User: How can a small helical protein grip a site where greasy and aromatic side chains on strands lie beside positively charged arginine and lysine? The target is a MarR family transcriptional regulator, and I have a 63-residue minibinder.

Target: MTSPAMRPRELPFSANLMRQLLEETADLPGADYRVLSFYVTAVPLGETVRETAKKVAGTVKITEGTVSKSIGRLVANGWLFTAYRVGGVPFYRAGDRVLELAATDDDQVEQPLATVSHLPTRGVGDE

Starting binder: DDLSDRPYSVEELIEMAEIAVVAFKDGDLTREKAKELVERYRNAARSEEAEEFFRRYMRILNQ

The two are predicted to dock like this:
Amino acid sequence: MTSPAMRPRELPFSANLMRQLLEETADLPGADYRVLSFYVTAVPLGETVRETAKKVAGTVKITEGTVSKSIGRLVANGWLFTAYRVGGVPFYRAGDRVLELAATDDDQVEQPLATVSHLPTRGVGDE
Amino acid sequence: DDLSDRPYSVEELIEMAEIAVVAFKDGDLTREKAKELVERYRNAARSEEAEEFFRRYMRILNQ
């Protein structure tokens, strides 16, 4: 089963998740964060991104060869997962390392709503 | 063979068929190869409930 239905108007990721991904991939070539960012931001994290690597290369403005090598490293390190091969064409989703970070980040999401101290909480916190 | 590495659920076979259409539209598969794959996934699904999805994908590929 893919992820439950996303809440309306929420992004499939958070700023904190993306910062953690930046830190966790610092030892990889710089293009790898850009490629990973595409896959993490395209669809809910448990779902397969329905774009070929050729299309991804065009979107992120990186050559197909560089994207292919980047994906290979990202898969080898658990950041992407090869979800399907269809006629020899691979399709990917966010890998388990992303999902583990997102689960930890998701546990912390409720705190921002309760602790947004620089914005007055009209009626919720003061009721 | 796309199906040789593990068993695939009916839902996964429907998704793989949709992906074959995407790969055709992106230029990574020929129309004939995409049709072959959709038919293969349809046959593997063996599901009357799933037939409308496979028919929809074949219709797109026949355009």

Expert: It has to cover the nonpolar surface while giving polar groups partners in place of water. Here binder M16 and I19, on helix 1, rest on target Y84 and V86, while binder E15 and E18 pair with target R50. Every structure and effect on binding discussed here is computed, not measured. Each design is compared with its parent, the best so far.

User: Does the D2G+V22M+L37R design retain less affinity than the starting binder?

Expert: Yes, it is predicted to retain far less. Binder D2 and L37 both lie against target V86, and D2 hydrogen-bonds to the backbone of target G87. G2 and R37 only graze the target, M22 finds no steady partner, and the binder shifts, its R6 gaining a hydrogen bond to the target A83 backbone. Uncovering V86 may be costly, but the changes cannot be separated.

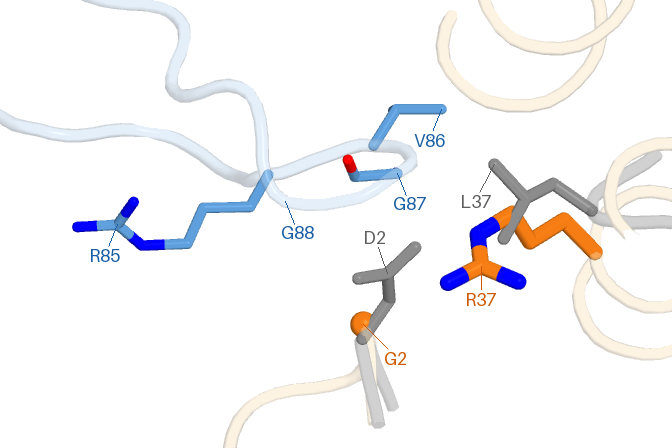
D2G and L37R near target R85, V86, G87 and G88, with old side chains gray, new ones orange and target residues blue. Only one of the repeated predictions is pictured each time, with dashes for its possible hydrogen bonds; a bond that most other predictions lack is treated as absent in the text.

User: Would swapping the parent for E12F+E15D improve our hit?

Expert: No, the prediction is a large setback. Both binder glutamates lean on target Y84, and E15 also hydrogen-bonds to it and forms a salt bridge with target R50. The new design cannot be placed reliably. Aspartate may be too short to serve both partners, or phenylalanine may fit poorly.

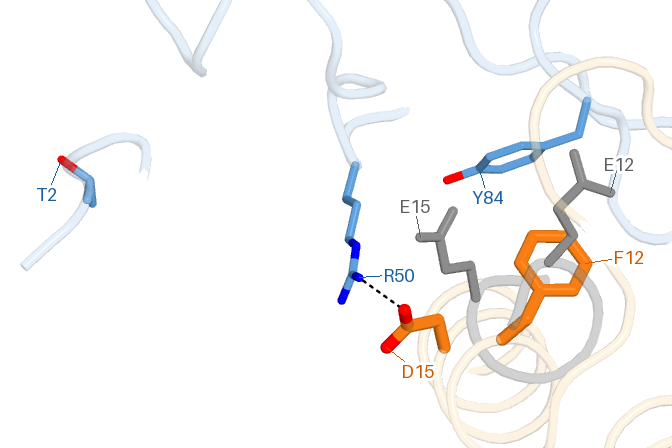
E12F and E15D with target T2, R50 and Y84.

User: Should I expect R6M+D26Y+D28L to boost binding?

Expert: No, expect a decline. Binder D26 gives up its hydrogen bond to target T52, and D28 its salt bridge to target K54. None of the new side chains settles on the target, and binder E15 and L37 lose some packing too. Removing polar contacts without replacing them is a plausible cause.

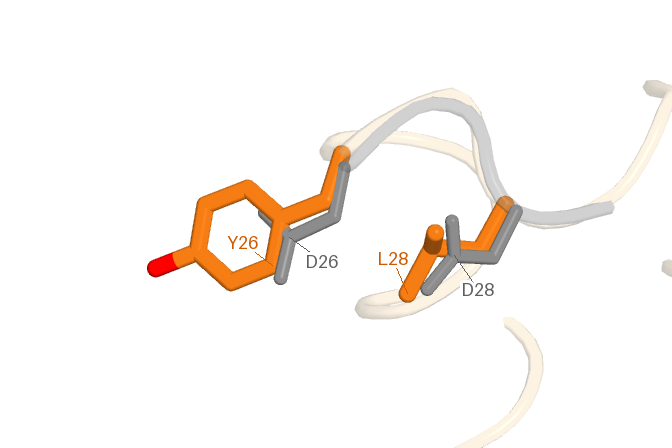
D26Y and D28L, with the old binder laid onto the new pose and no target residue near enough to draw.

User: Assuming E12M+Y41K were built, would it beat the parent?

Expert: Probably not; it is predicted to fall far short. Binder E12 rests on target Y84, and Y41, from helix 2, on target V86. No dependable arrangement emerges once both change. Trading a ring for a charge beside valine looks unfavorable, though E12M could contribute.

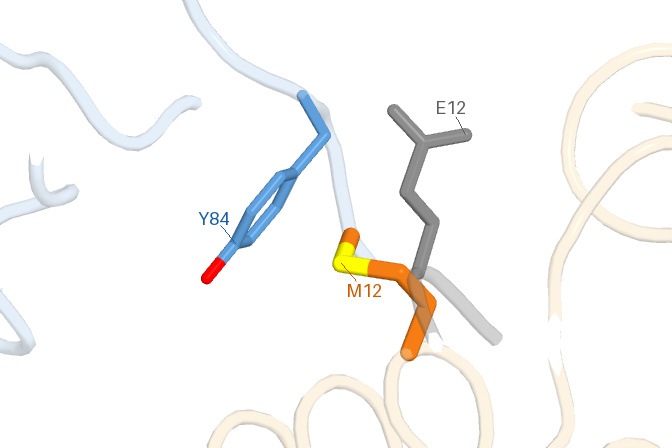
E12M beside target Y84.

User: Does Y41N alone retain less affinity than the parent?

Expert: Yes, its computed affinity is lower. Small, polar asparagine fails to keep the tyrosine's contact with target V86. The binder's opening loop also lets go, D2 leaving target V86 and G87, and Y8 leaving target Y84. The ring seems to provide useful cover for the valine.

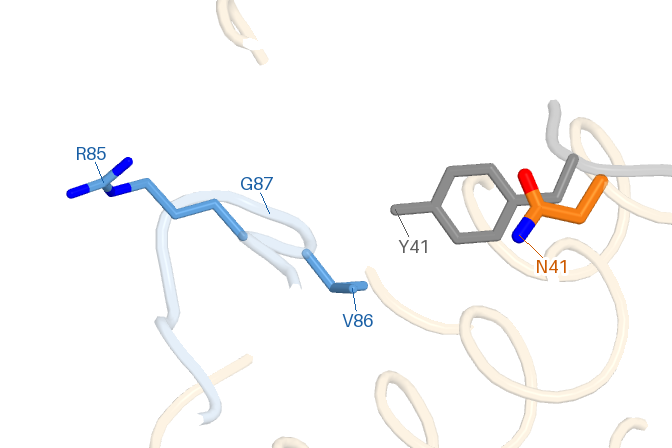
Y41N near target R85, V86 and G87.

User: Would trading the parent for R6E be an improvement?

Expert: No, it is predicted to be a lateral move. Binder R6, in the opening loop, only brushes target A83 and Y84, and E6 has no lasting contact. The same D2 and Y8 contacts vanish as with Y41N, which suggests that Y41N suffers from losing the ring itself.

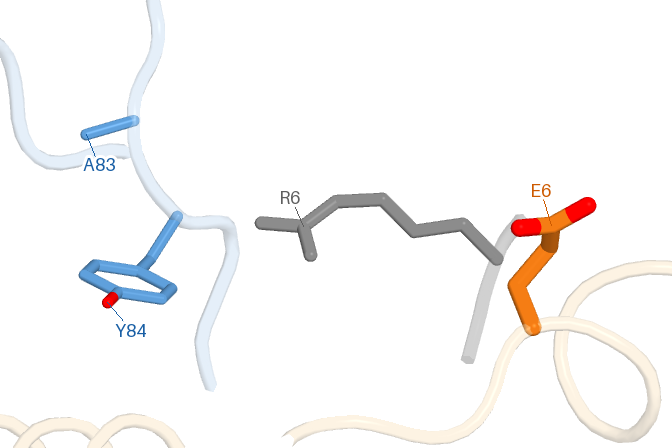
R6E beside target A83 and Y84.

User: Should I expect A20R to strengthen binding?

Expert: No, a decline is predicted. Binder A20, on helix 1, scarcely reaches target V86. Arginine does press against it, but the binder shifts: its R6 gains a hydrogen bond to the target A83 backbone, while its L37 comes off target V86 and G87. The long side chain may displace better packing than it supplies.

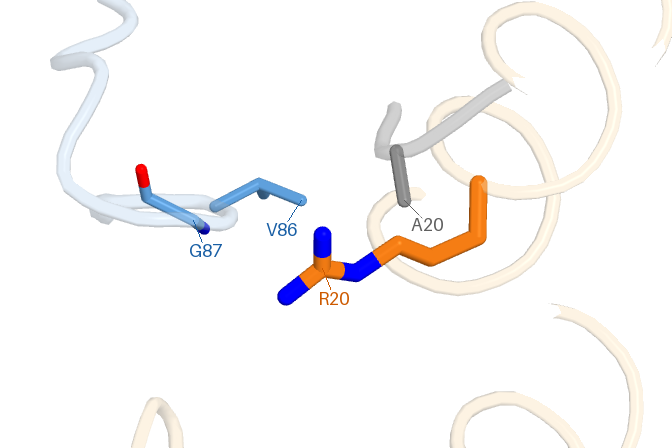
A20R beside target V86 and G87.

User: If D28L+K33R were built, would it outbind the parent?

Expert: Most likely, yes, by the prediction, and it becomes the new parent. Binder loop residue 28 trades its salt bridge with target K54 for packing against T52 and K54, and still touches V89. Leucine plausibly suits the carbon-rich parts of those side chains. Binder residue 33 just skims target G87 either way, so D28L is the likelier contributor, though it is not isolated. Its different showing in R6M+D26Y+D28L may reflect the loss of D26 there.

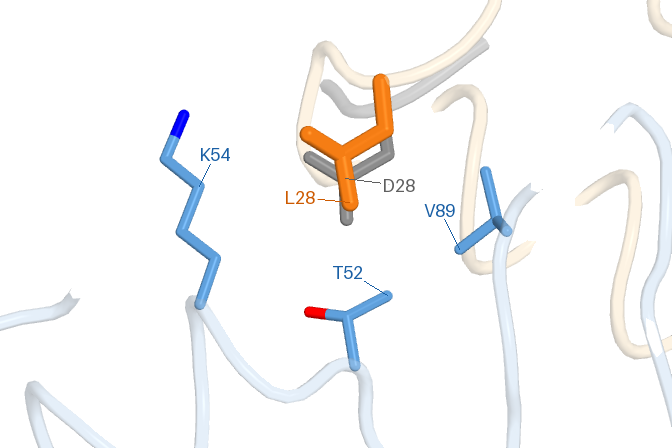
D28L among target T52, K54 and V89.

User: Does I19E retain less affinity than this new parent?

Expert: Yes, much less is predicted. Binder I19 sits centrally, against target Y84, V86 and F91, and with glutamate there the complex has no trustworthy structure. Burying a carboxylate among these side chains probably costs too much lost hydration, even with target R50 nearby.

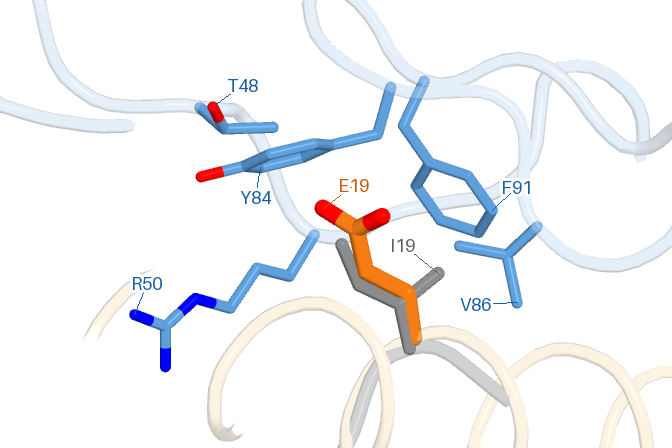
I19E laid onto the parent's pose, with target T48, R50, Y84, V86 and F91.

User: Would switching to E15G improve our hit?

Expert: No, it is a major computed setback. Glycine removes binder E15's salt bridge to target R50, its hydrogen bond to target Y84 and its packing against both. Binder E12, V22 and A23 lose contacts too, while D2 and I19 gain some. The glutamate appears to be an anchor, and glycine may also loosen helix 1.

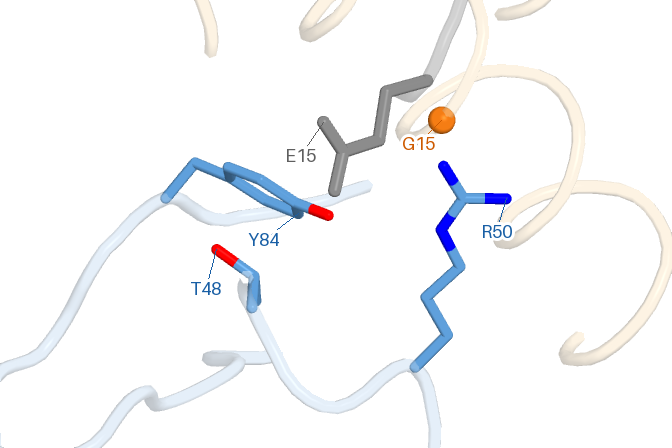
E15G near target T48, R50 and Y84.

User: Should I expect a boost from E12Q+I14V?

Expert: No, expect binding to stay about the same, so the parent stands. Binder Q12 lies against target Y84 as E12 does, and residue 14 makes no steady contact in either form. Position 12 apparently does not need its charge.

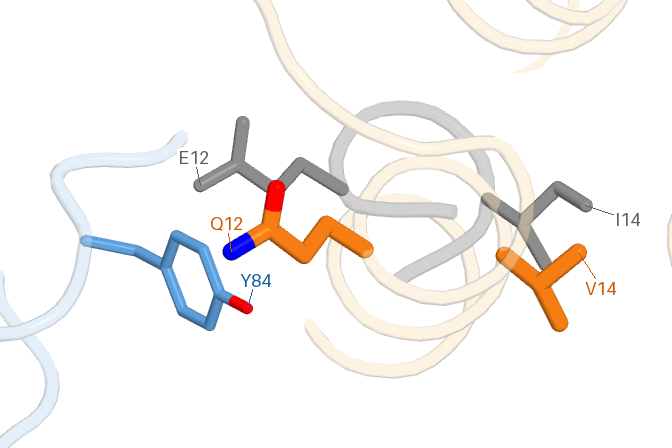
E12Q and I14V with target Y84.

User: Assuming A20I+D26F were made, would it beat the parent?

Expert: Probably not; the modelled binding falls far short. Binder A20 lies at the edge of target V86, while D26 hydrogen-bonds to target T52 and has a backbone hydrogen bond with K54. The design finds no convincing placement. Crowding at 20 and the loss of a polar partner for T52 are both reasonable suspects.

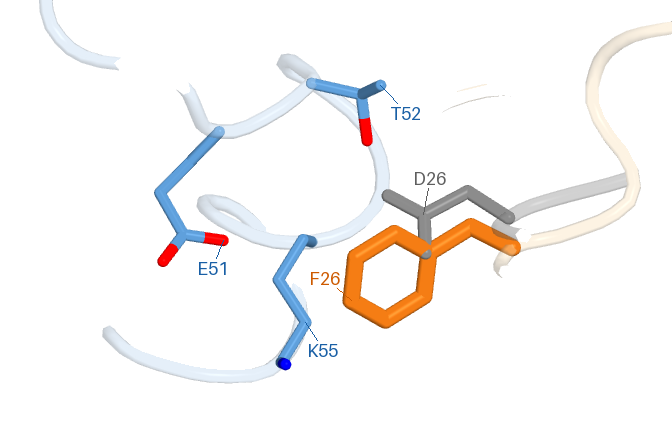
D26F laid onto the parent's pose, with target E51, T52 and K55.

User: Does E18D+V22I+F53Y retain less affinity than the parent?

Expert: No, it is predicted to hold more, and all three changes carry forward. On binder helix 1, I22 keeps valine's contact with target F91 and also reaches target R50. D18 keeps the salt bridge to R50 but no longer packs against it. Binder residue 53, on helix 3, stays off the target. Isoleucine's extra carbon may fill space beside the arginine, but the credit belongs to the set.

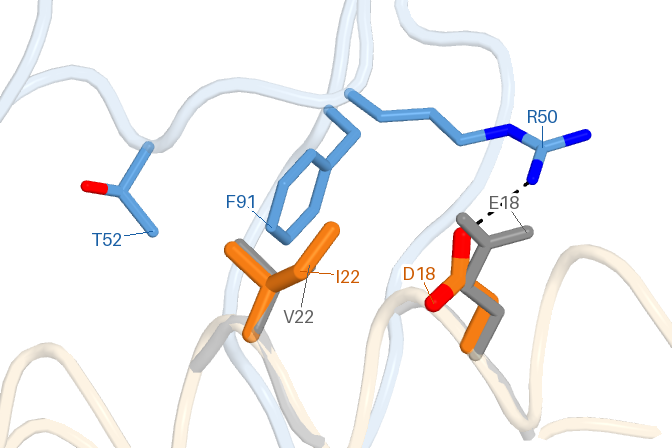
E18D and V22I with target R50, T52 and F91.

User: Would replacing that parent with R6E+Y41H improve our hit?

Expert: No, a setback is predicted. Binder E6 loses arginine's glancing contact with target A83 and Y84, and H41 hardly reaches target V86. Since R6E alone is about neutral on the starting binder, suspicion falls on histidine, a smaller and more polar ring than tyrosine.

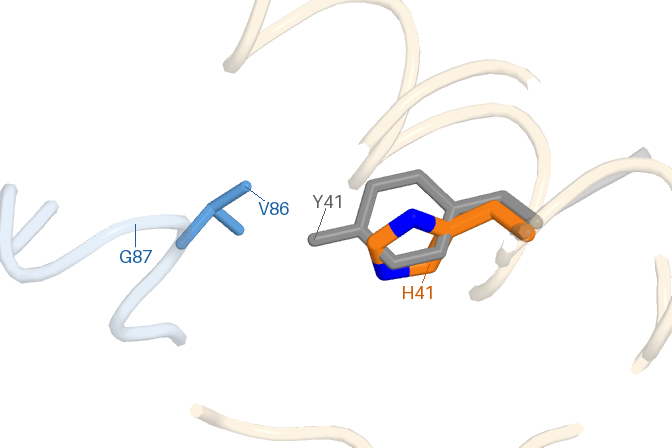
Y41H beside target V86 and G87.

User: Should I expect R6I+D26L to boost binding?

Expert: No, expect a steep decline. Binder R6 is peripheral, whereas leucine at 26 cannot reproduce aspartate's hydrogen bond to target T52. The new complex is too uncertain to read contacts from. Every design replacing D26 fares worse, which implicates it, although each carries other changes.

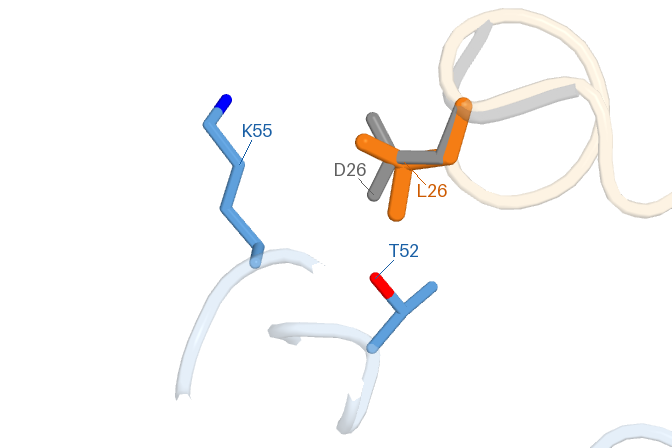
D26L laid onto the parent's pose, with target T52 and K55.

User: If I19L were built, would it beat the parent?

Expert: Most likely, yes; predicted binding improves, and it becomes the parent. Binder L19 keeps isoleucine's contacts with target Y84, V86 and F91 and adds R50, while binder L28 regains packing against target K54. The two side chains are equal in size, so branching farther from the backbone probably fits this patch better.

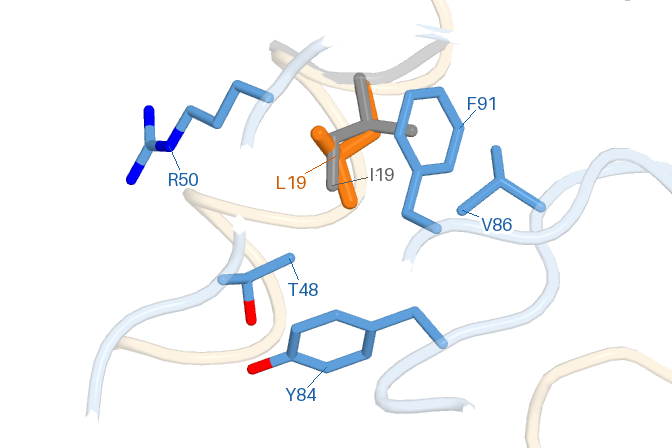
I19L among target T48, R50, Y84, V86 and F91.

User: Does D2E retain less affinity than the parent?

Expert: No, it is predicted to retain about the same, so D2 stays. Binder E2 preserves the contact with target V86 and the hydrogen bond to the G87 backbone, and also lies against target R85. The contacts do not explain why that addition brings no gain.

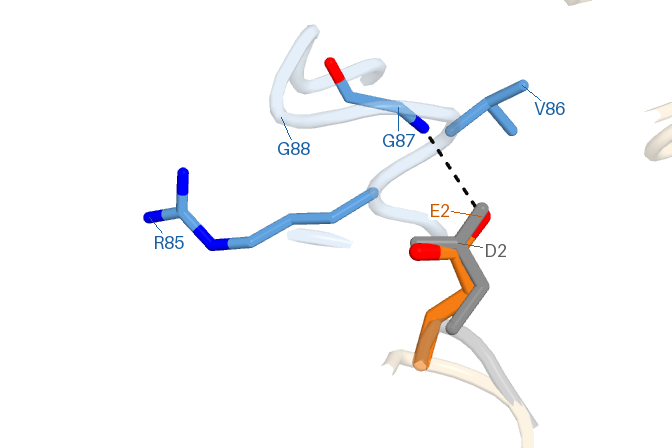
D2E near target R85, V86, G87 and G88.

User: Which design is best overall, and what does this target want?

Expert: The best combines E18D+I19L+V22I+D28L+K33R+F53Y. Its predicted binding is far better than the starting binder's, and its interface is modelled with confidence.

Final binder: DDLSDRPYSVEELIEMADLAVIAFKDGLLTRERAKELVERYRNAARSEEAEEYFRRYMRILNQ

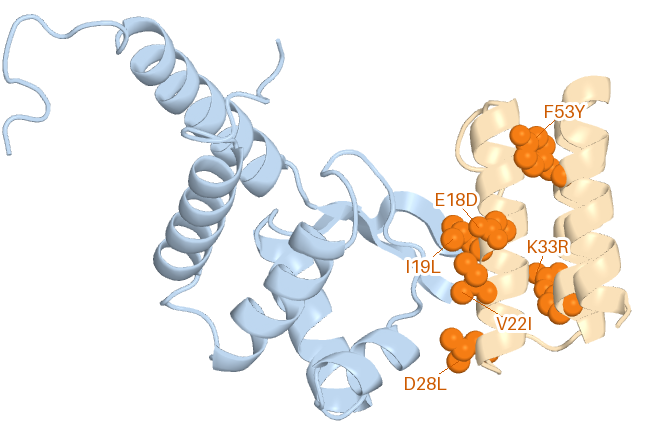
The final complex, with the target pale blue, the binder pale orange and side chains that differ from the start as orange spheres.

The predictions favor a nonpolar center flanked by polar anchors. Binder position 19 does best as leucine, joining M16 over target Y84 and V86 and reaching F91 and R50. Binder Y41 and L37 cover V86 from helix 2. Binder I22 against target R50 and F91, and L28 against target T52, K54 and V89, extend the packing, though each arrives alongside other changes.

The favored anchors are binder E15, linking target R50 and Y84, and probably D26 at target T52, with an acid at binder position 18 also pairing with R50. Binder positions 2, 6, 12 and 14 tolerate at least some substitution. The predictions argue against burying a charge at 19, stripping the side chain from 15 or putting a smaller polar residue at 41 and, less certainly, against bulk at 20 or a large nonpolar or aromatic side chain at 26.